A largely helical protein surface that mixes charged, polar and nonpolar side chains poses a chemical problem: a binder must cover the greasy parts while compensating polar groups for the water they lose. Here the surface belongs to an archaeal arsenate reductase (glutaredoxin), and the binder is a nanobody.

Target sequence: MTTLYHNPRCSKSRSALAMCQASDQDVNVRLYLNEPLTIEELNGILSRLKGPVSKIVRTKDTKFKLVDSTMLNLEEADSIAEFLSLHGHLMERPLLDDGTTAIIGRPVEHLDQLL

Starting nanobody: EVQLVESGGGLVQAGGSLRLSCAASGSISDVDVMGWYRQAPGKQRVVVASIFSSGFLKYSNSVKGRFTISRDNAKNTVYLQMNSLKPEDTAVYYCWLLLESGAEYWGQGTQVTVSS

Predicted starting complex, target first:
């Protein structure tokens, strides 16, 4: 099952949605800020993520300074999953996961690999 | 604050061609995506083609090879060249604009009718 992890307030996430809608694939849209991701779901995503797992955390977001990151280890998927289960707004978006591979859409056209 | 005006619709026989234009005016900041949606009678509005700020193009499979999207950045205008038109392409075609700011705009729509 292909899932777009979507933030409707983010322009890049909305452009990713437009890309998914142009595809023949059935894409499940997960509003992860309304229905938070569990640690198990996040570990699954991280295990499929193309590239360094550290890229899934928005460390340069101004809101990153507002949360407790003292236990966050950007080299450890389990640590990242725990952090993002509590701070889902700091997960990088758009994110597309076809059940085998997960890709961050920055730039958004990289998502076309799974469509 | 942004207005989108479509033009170029009309009646055409199957196998024919049409070229749609969409001119954006007003307070236009950095554009993220421009594109075309269509809505057939009794159906939901669906995406036809998109052109991203990078120049990347995405087409729905139903129009690949027949339609070509392009843009003129200096004029903030997007075009849809529609070739080999089929009766199932009959719809109201809407121009769509998404700004980097997240603001989203739609045109009023232009009717395309393809007769057999």
């Amino acid at each position: 099952m292909t899932t777009l992890y979507h933030n409707p307030r983010c322009s890049k996430s909305r452009s990713a949605l437009a890309m998914c809608q142009a595809s023949d694939q059935d894409v499940n849209v997960r509003l992860y800020l309304n229905e938070p991701l569990t640690i198990e779901e996040l570990n699954g995503i991280l295990s499929r993520l193309k590239g360094p797992v550290s890229k899934i955390v928005r460390t340069k977001d101004t809101k990153f300074k507002l949360v407790d990151s003292t236990m966050l280890n950007l080299e450890e998927a389990d640590s990242i999953a725990e952090f993002l289960s509590l701070h889902g707004h700091l997960m990088e978006r758009p994110l597309l996961d076809d059940g085998t591979t997960a890709i961050i859409g920055r730039p958004v056209e990289h998502l076309d690999q799974l469509l | 604050e942004v207005q989108l005006v479509e033009s170029g619709g009309g009646l055409v026989q199957a196998g024919g061609s049409l070229r749609l234009s969409c001119a954006a005016s007003g307070s236009i900041s950095d554009v993220d995506v421009m594109g075309w949606y269509r809505q057939a009678p009794g159906k939901q509005r669906v995406v036809v083609a998109s052109i991203f700020s990078s120049g990347f193009l995405k087409y729905s499979n139903s129009v690949k090879g027949r339609f070509t999207i392009s843009r003129d950045n200096a004029k903030n205008t997007v075009y849809l060249q529609m070739n080999s038109l089929k009766p199932e392409d009959t719809a109201v075609y809407y121009c769509w604009l998404l700004l980097e700011s997240g603001a989203e705009y739609w045109g009023q729509g232009t009717q395309v009718t393809v007769s057999s």

All structures and outcomes here are computed, and none has been tested experimentally. Residues are numbered sequentially along each chain, without an antibody numbering scheme. Each step mutates the working design, the best nanobody so far, and is compared with it.

## Step 1

Q: What does S29F do in CDR1, the first binding loop?

A: Predicted binding is about the same. Neither the starting nanobody nor the version with this larger, greasier side chain has a reliable position on the target. S29 stays.

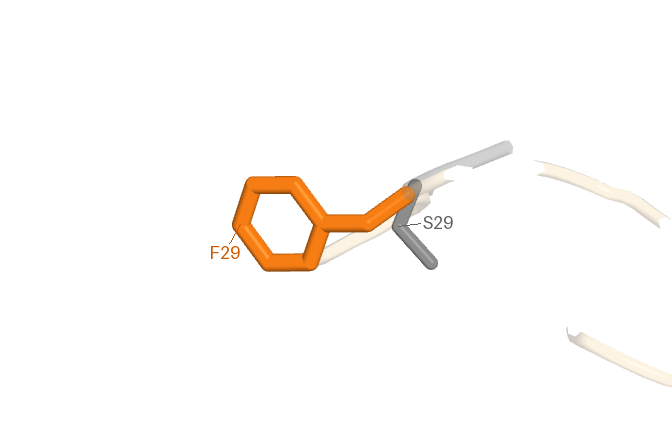
S29F has no target residue near enough to draw; close-ups show the old side chain in gray, the new in orange and target residues in blue. These views use one predicted model apiece and draw its polar contacts as dashes; the text counts only contacts that most of the models share.

## Step 2

Q: How does L98Y, in CDR3, fare?

A: It is computed to be unfavorable. Docking is uncertain with either leucine or the bulkier tyrosine, so no contact can be blamed. L98 is retained.

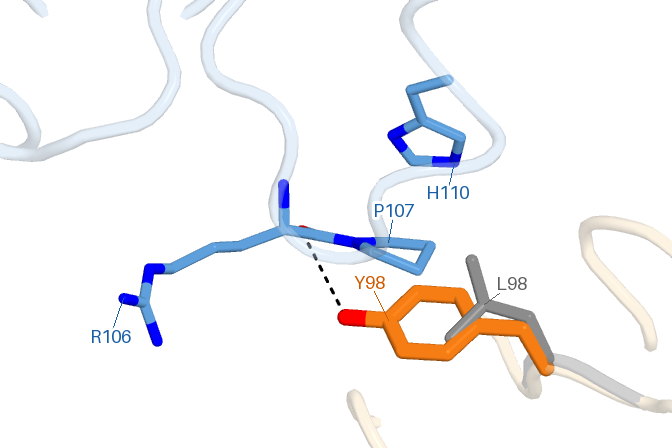
L98Y near target R106, P107 and H110, with the old binder laid onto the new pose.

## Step 3

Q: What follows from enlarging a CDR2 ring with Y59W?

A: Computed binding goes down. The complex remains poorly defined, leaving the cause unclear, and tryptophan is dropped.

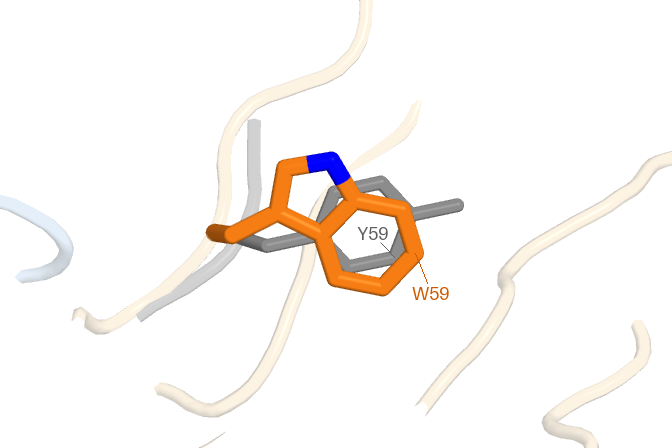
Y59W, with no target residue close enough to show.

## Step 4

Q: S54D puts a negative charge in CDR2. What happens?

A: The result is a predicted loss. Without a trustworthy pose for either version, the charge cannot be tied to a particular repulsion. Serine stays.

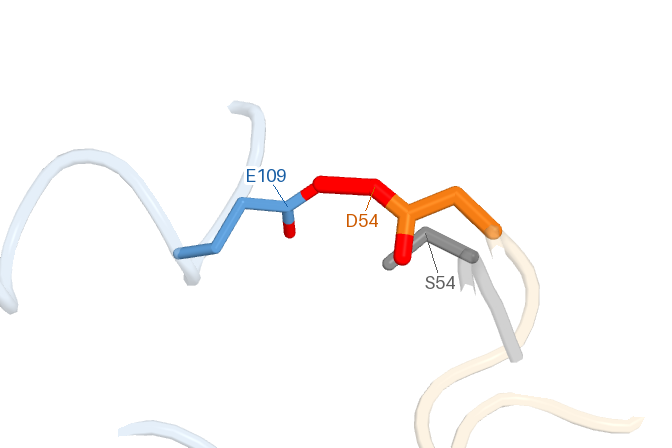
S54D beside target E109.

## Step 5

Q: What is the effect of removing a CDR2 hydroxyl with Y59F?

A: Predicted binding hardly moves. The nanobody finds no settled position with or without the hydroxyl, and Y59 remains.

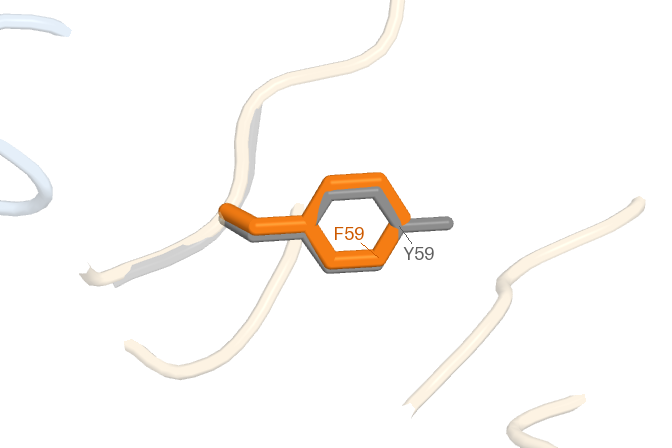
Y59F, with no target residue within drawing range.

## Step 6

Q: How does E104W, trading a CDR3 acid for a large ring, compare?

A: It is predicted to diminish binding. Neither version docks convincingly, so contacts offer no explanation. E104 is kept.

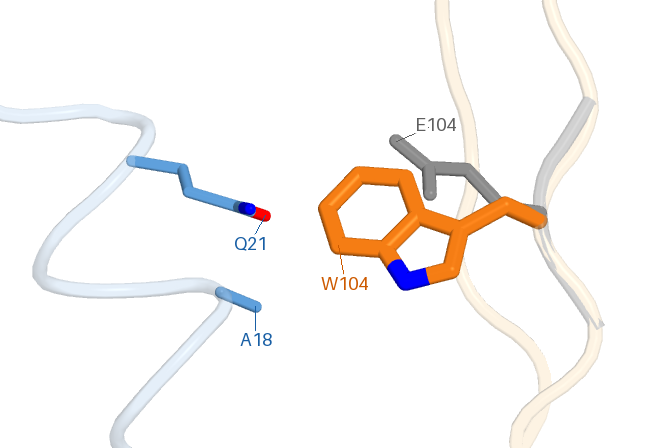
E104W near target A18 and Q21, with the old binder superimposed on the new pose.

## Step 7

Q: What does G102D do in CDR3?

A: Predicted binding is weaker. Aspartate adds charge and restricts the backbone, but with placement still uncertain, neither effect can be singled out. Glycine stays.

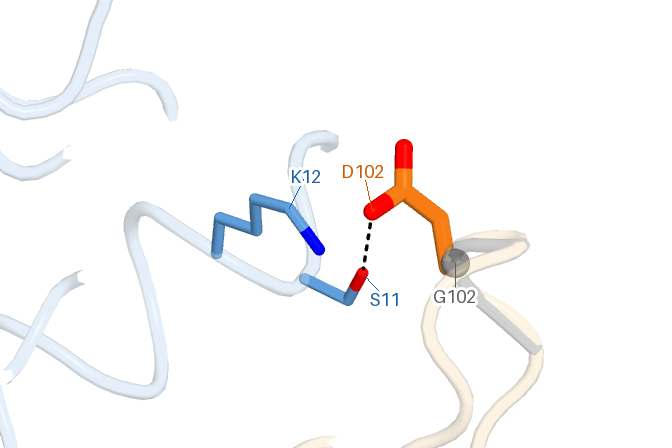
G102D near target S11 and K12, with the old binder overlaid on the new pose.

## Step 8

Q: K58R exchanges one positive CDR2 residue for another. What results?

A: This is a predicted loss. Charge is preserved while shape changes, but there is no dependable interface to interpret. K58 remains.

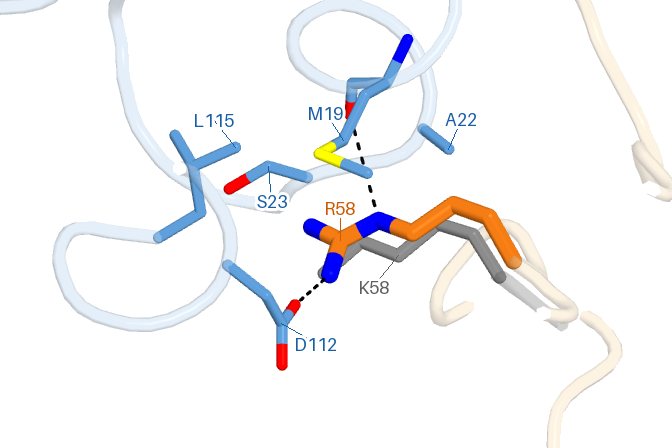
K58R with target M19, A22, S23, D112 and L115.

## Step 9

Q: How does L99F, in CDR3, fare?

A: It brings a large predicted gain and is carried forward. The nanobody now takes up a well-defined position, yet F99 only grazes target S11. So little contact does not explain the result; the ring may instead shape CDR3 so that its neighbors can engage.

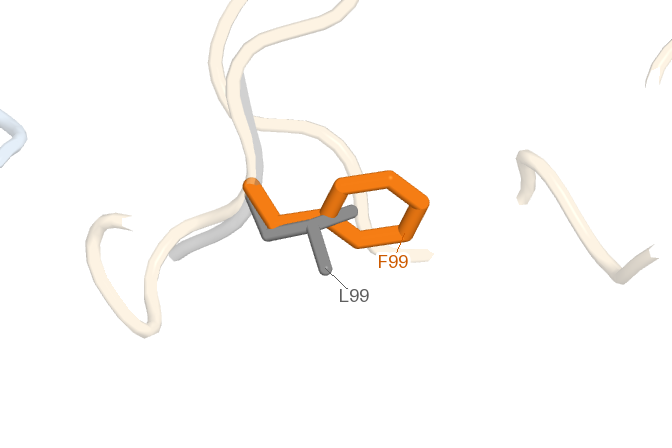
L99F, with no target residue near enough to appear.

## Step 10

Q: What happens when F56L removes a CDR2 ring?

A: Computed binding falls. Leucine packs against target M19, E109 and D112, as phenylalanine does, and binder S54 gains contact with E109. However, binder D32 loses its hydrogen bond to target S11, and binder F52 leaves target S15 and V108. The flat ring may help seat the wider interface, and F56 stays.

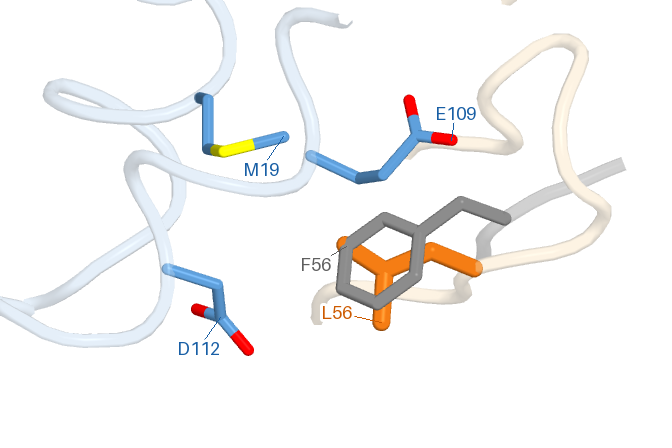
F56L against target M19, E109 and D112.

## Step 11

Q: What about F56I at the same position?

A: Predicted binding is much weaker. The packing on target M19, E109 and D112 gives way to an uncertain pose. Isoleucine branches close to the backbone and probably mimics the ring even less well than leucine. It is discarded.

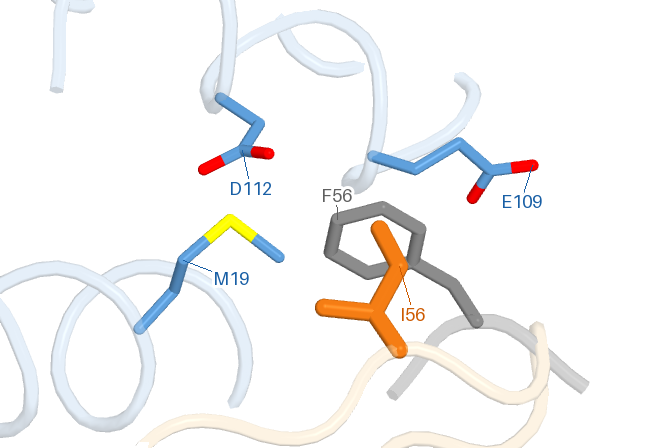
F56I with target M19, E109 and D112.

## Step 12

Q: What does L98F do in CDR3?

A: It is computed to be strongly unfavorable. Leucine packs against target R14, whereas phenylalanine leaves no reliable docking. Together with L98Y, this suggests that an aromatic ring fits poorly here. L98 stays.

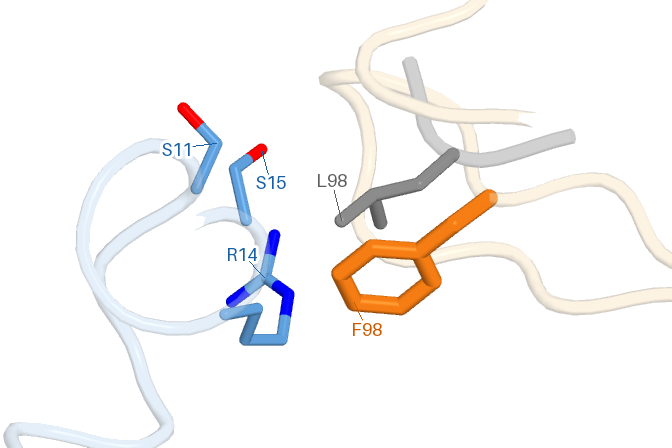
L98F near target S11, R14 and S15.

## Step 13

Q: How does F99H, a smaller and more polar CDR3 ring, compare?

A: It is predicted to diminish binding. Both rings merely brush target S11, so the contacts do not account for the difference. F99 is retained.

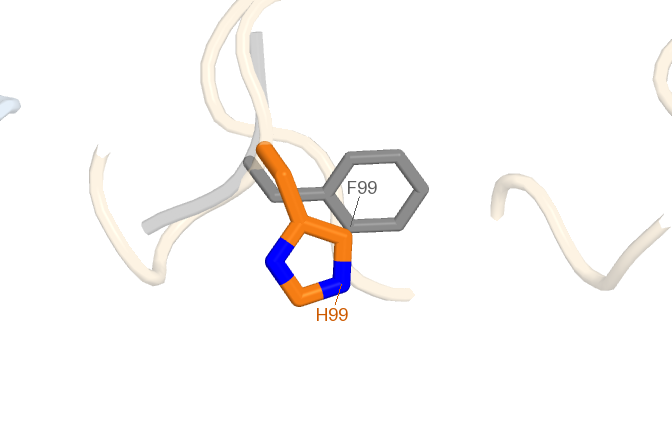
F99H, with no target residue close enough to draw.

## Step 14

Q: What follows from adding a hydroxyl in CDR2 with F56Y?

A: Predicted binding is stronger, and Y56 joins the working design. The ring still packs on target M19, E109 and D112 and now hydrogen bonds to D112, against which binder K58 also packs. Tyrosine plausibly suits this mixed patch by covering the methionine while donating a hydrogen bond to the acid.

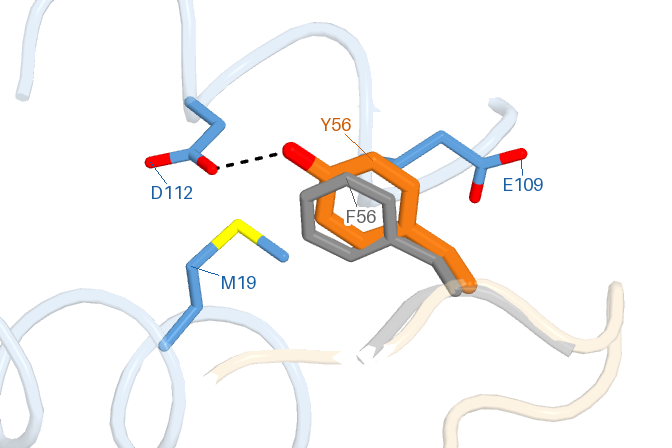
F56Y beside target M19, E109 and D112.

## Step 15

Q: What is the outcome of G102S in CDR3?

A: Computed binding is essentially unchanged. Serine preserves the backbone hydrogen bond to target R14 and adds hydrogen bonds to the backbone of target R9 and S11, while binder E104 packs on R14. These additions may only repay the cost of displacing water. G102 remains.

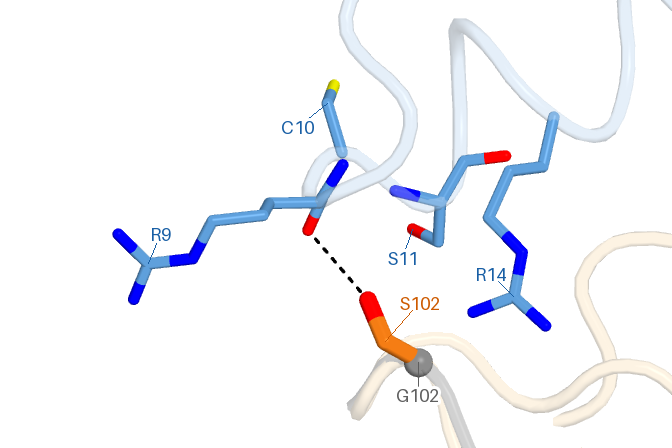
G102S with target R9, C10, S11 and R14.

## Step 16

Q: What happens when F99G strips away a CDR3 side chain?

A: Computed binding goes down sharply. Glycine still skims target S11, and binder K58 gains packing on target M19, so lost contacts are not the explanation. Phenylalanine outperforms leucine, histidine and glycine, consistent with a large nonpolar ring supporting the loop. F99 stays.

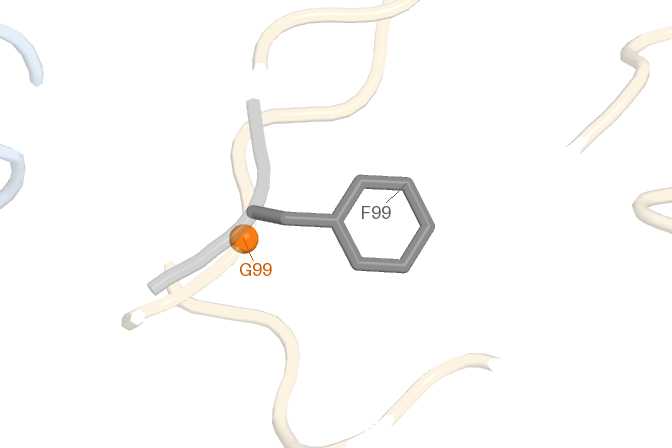
F99G, with no target residue in drawing range.

## Step 17

Q: How does F52Y, in CDR2, fare?

A: It is predicted to boost binding and is adopted. Tyrosine keeps the packing on target S15, M19 and V108 and adds hydrogen bonds to the backbone of S15 and M19. Binder K58 also comes to rest on M19. The hydroxyl appears to find polar partners without disturbing the ring.

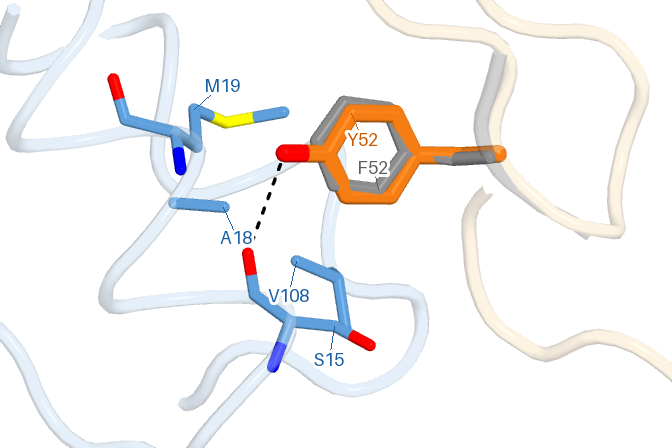
F52Y among target S15, A18, M19 and V108.

## Step 18

Q: What does D32W do in CDR1?

A: The predicted loss is large. Aspartate hydrogen bonds to target S11 and both packs against and forms a salt bridge with target K12; with tryptophan, the pose becomes unreliable. Lost charge pairing and added bulk could both contribute. D32 is kept.

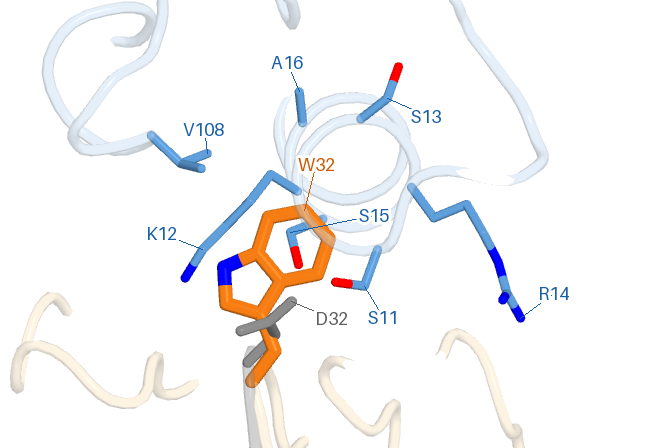
D32W near target S11, K12, S13, R14, S15, A16 and V108, with the variant laid onto the earlier design's pose.

## What this target wants

The best design carries L99F, F56Y and F52Y. Its modelled interface is well defined, and its predicted binding is far stronger than at the start.

Final nanobody: EVQLVESGGGLVQAGGSLRLSCAASGSISDVDVMGWYRQAPGKQRVVVASIYSSGYLKYSNSVKGRFTISRDNAKNTVYLQMNSLKPEDTAVYYCWLLFESGAEYWGQGTQVTVSS

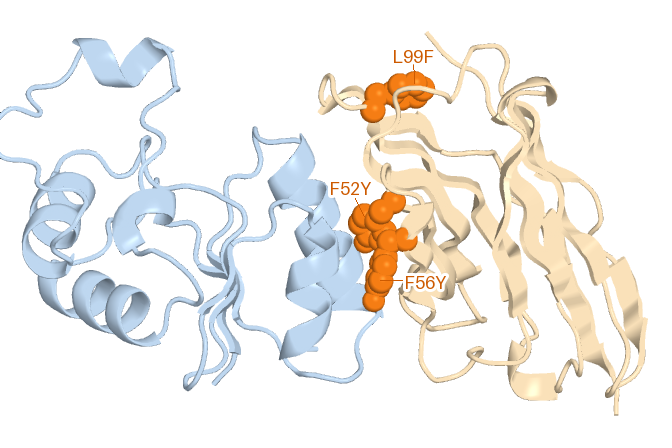
The final complex, with the target pale blue, the binder pale orange and side chains that differ from the start as orange spheres.

The predictions favor tyrosines at binder positions 52 and 56, packing around target M19 while hydrogen bonding to the target's backbone and D112, respectively. In CDR3 they favor leucine at 98, against target R14, and phenylalanine at 99, whose benefit seems indirect.

Complementary charges flank this center in the model: binder D32 pairs with target K12, binder E104 with target R14, and binder K58 with target D112. Binder S54 hydrogen bonds to target E109. Substitutions at 54, 58 and 104 are predicted losses, but they precede a reliable pose, so their link to these contacts is tentative.

The remaining contacts are untested. Binder V33, V47 and W96 pack on target S15, Q21/A22 and A18, respectively, while binder N61 and the backbone of binder E100 hydrogen bond to target D24 and S11.

The predictions argue against branched aliphatic residues at 56, aromatic rings at 98, smaller residues at 99 and tryptophan at 32. At 102, aspartate is disfavored and serine offers no advantage over glycine, despite its extra hydrogen bonds. Overall, they favor preserving the packing and charge pairs, and adding hydroxyls where a ring already sits beside a polar partner.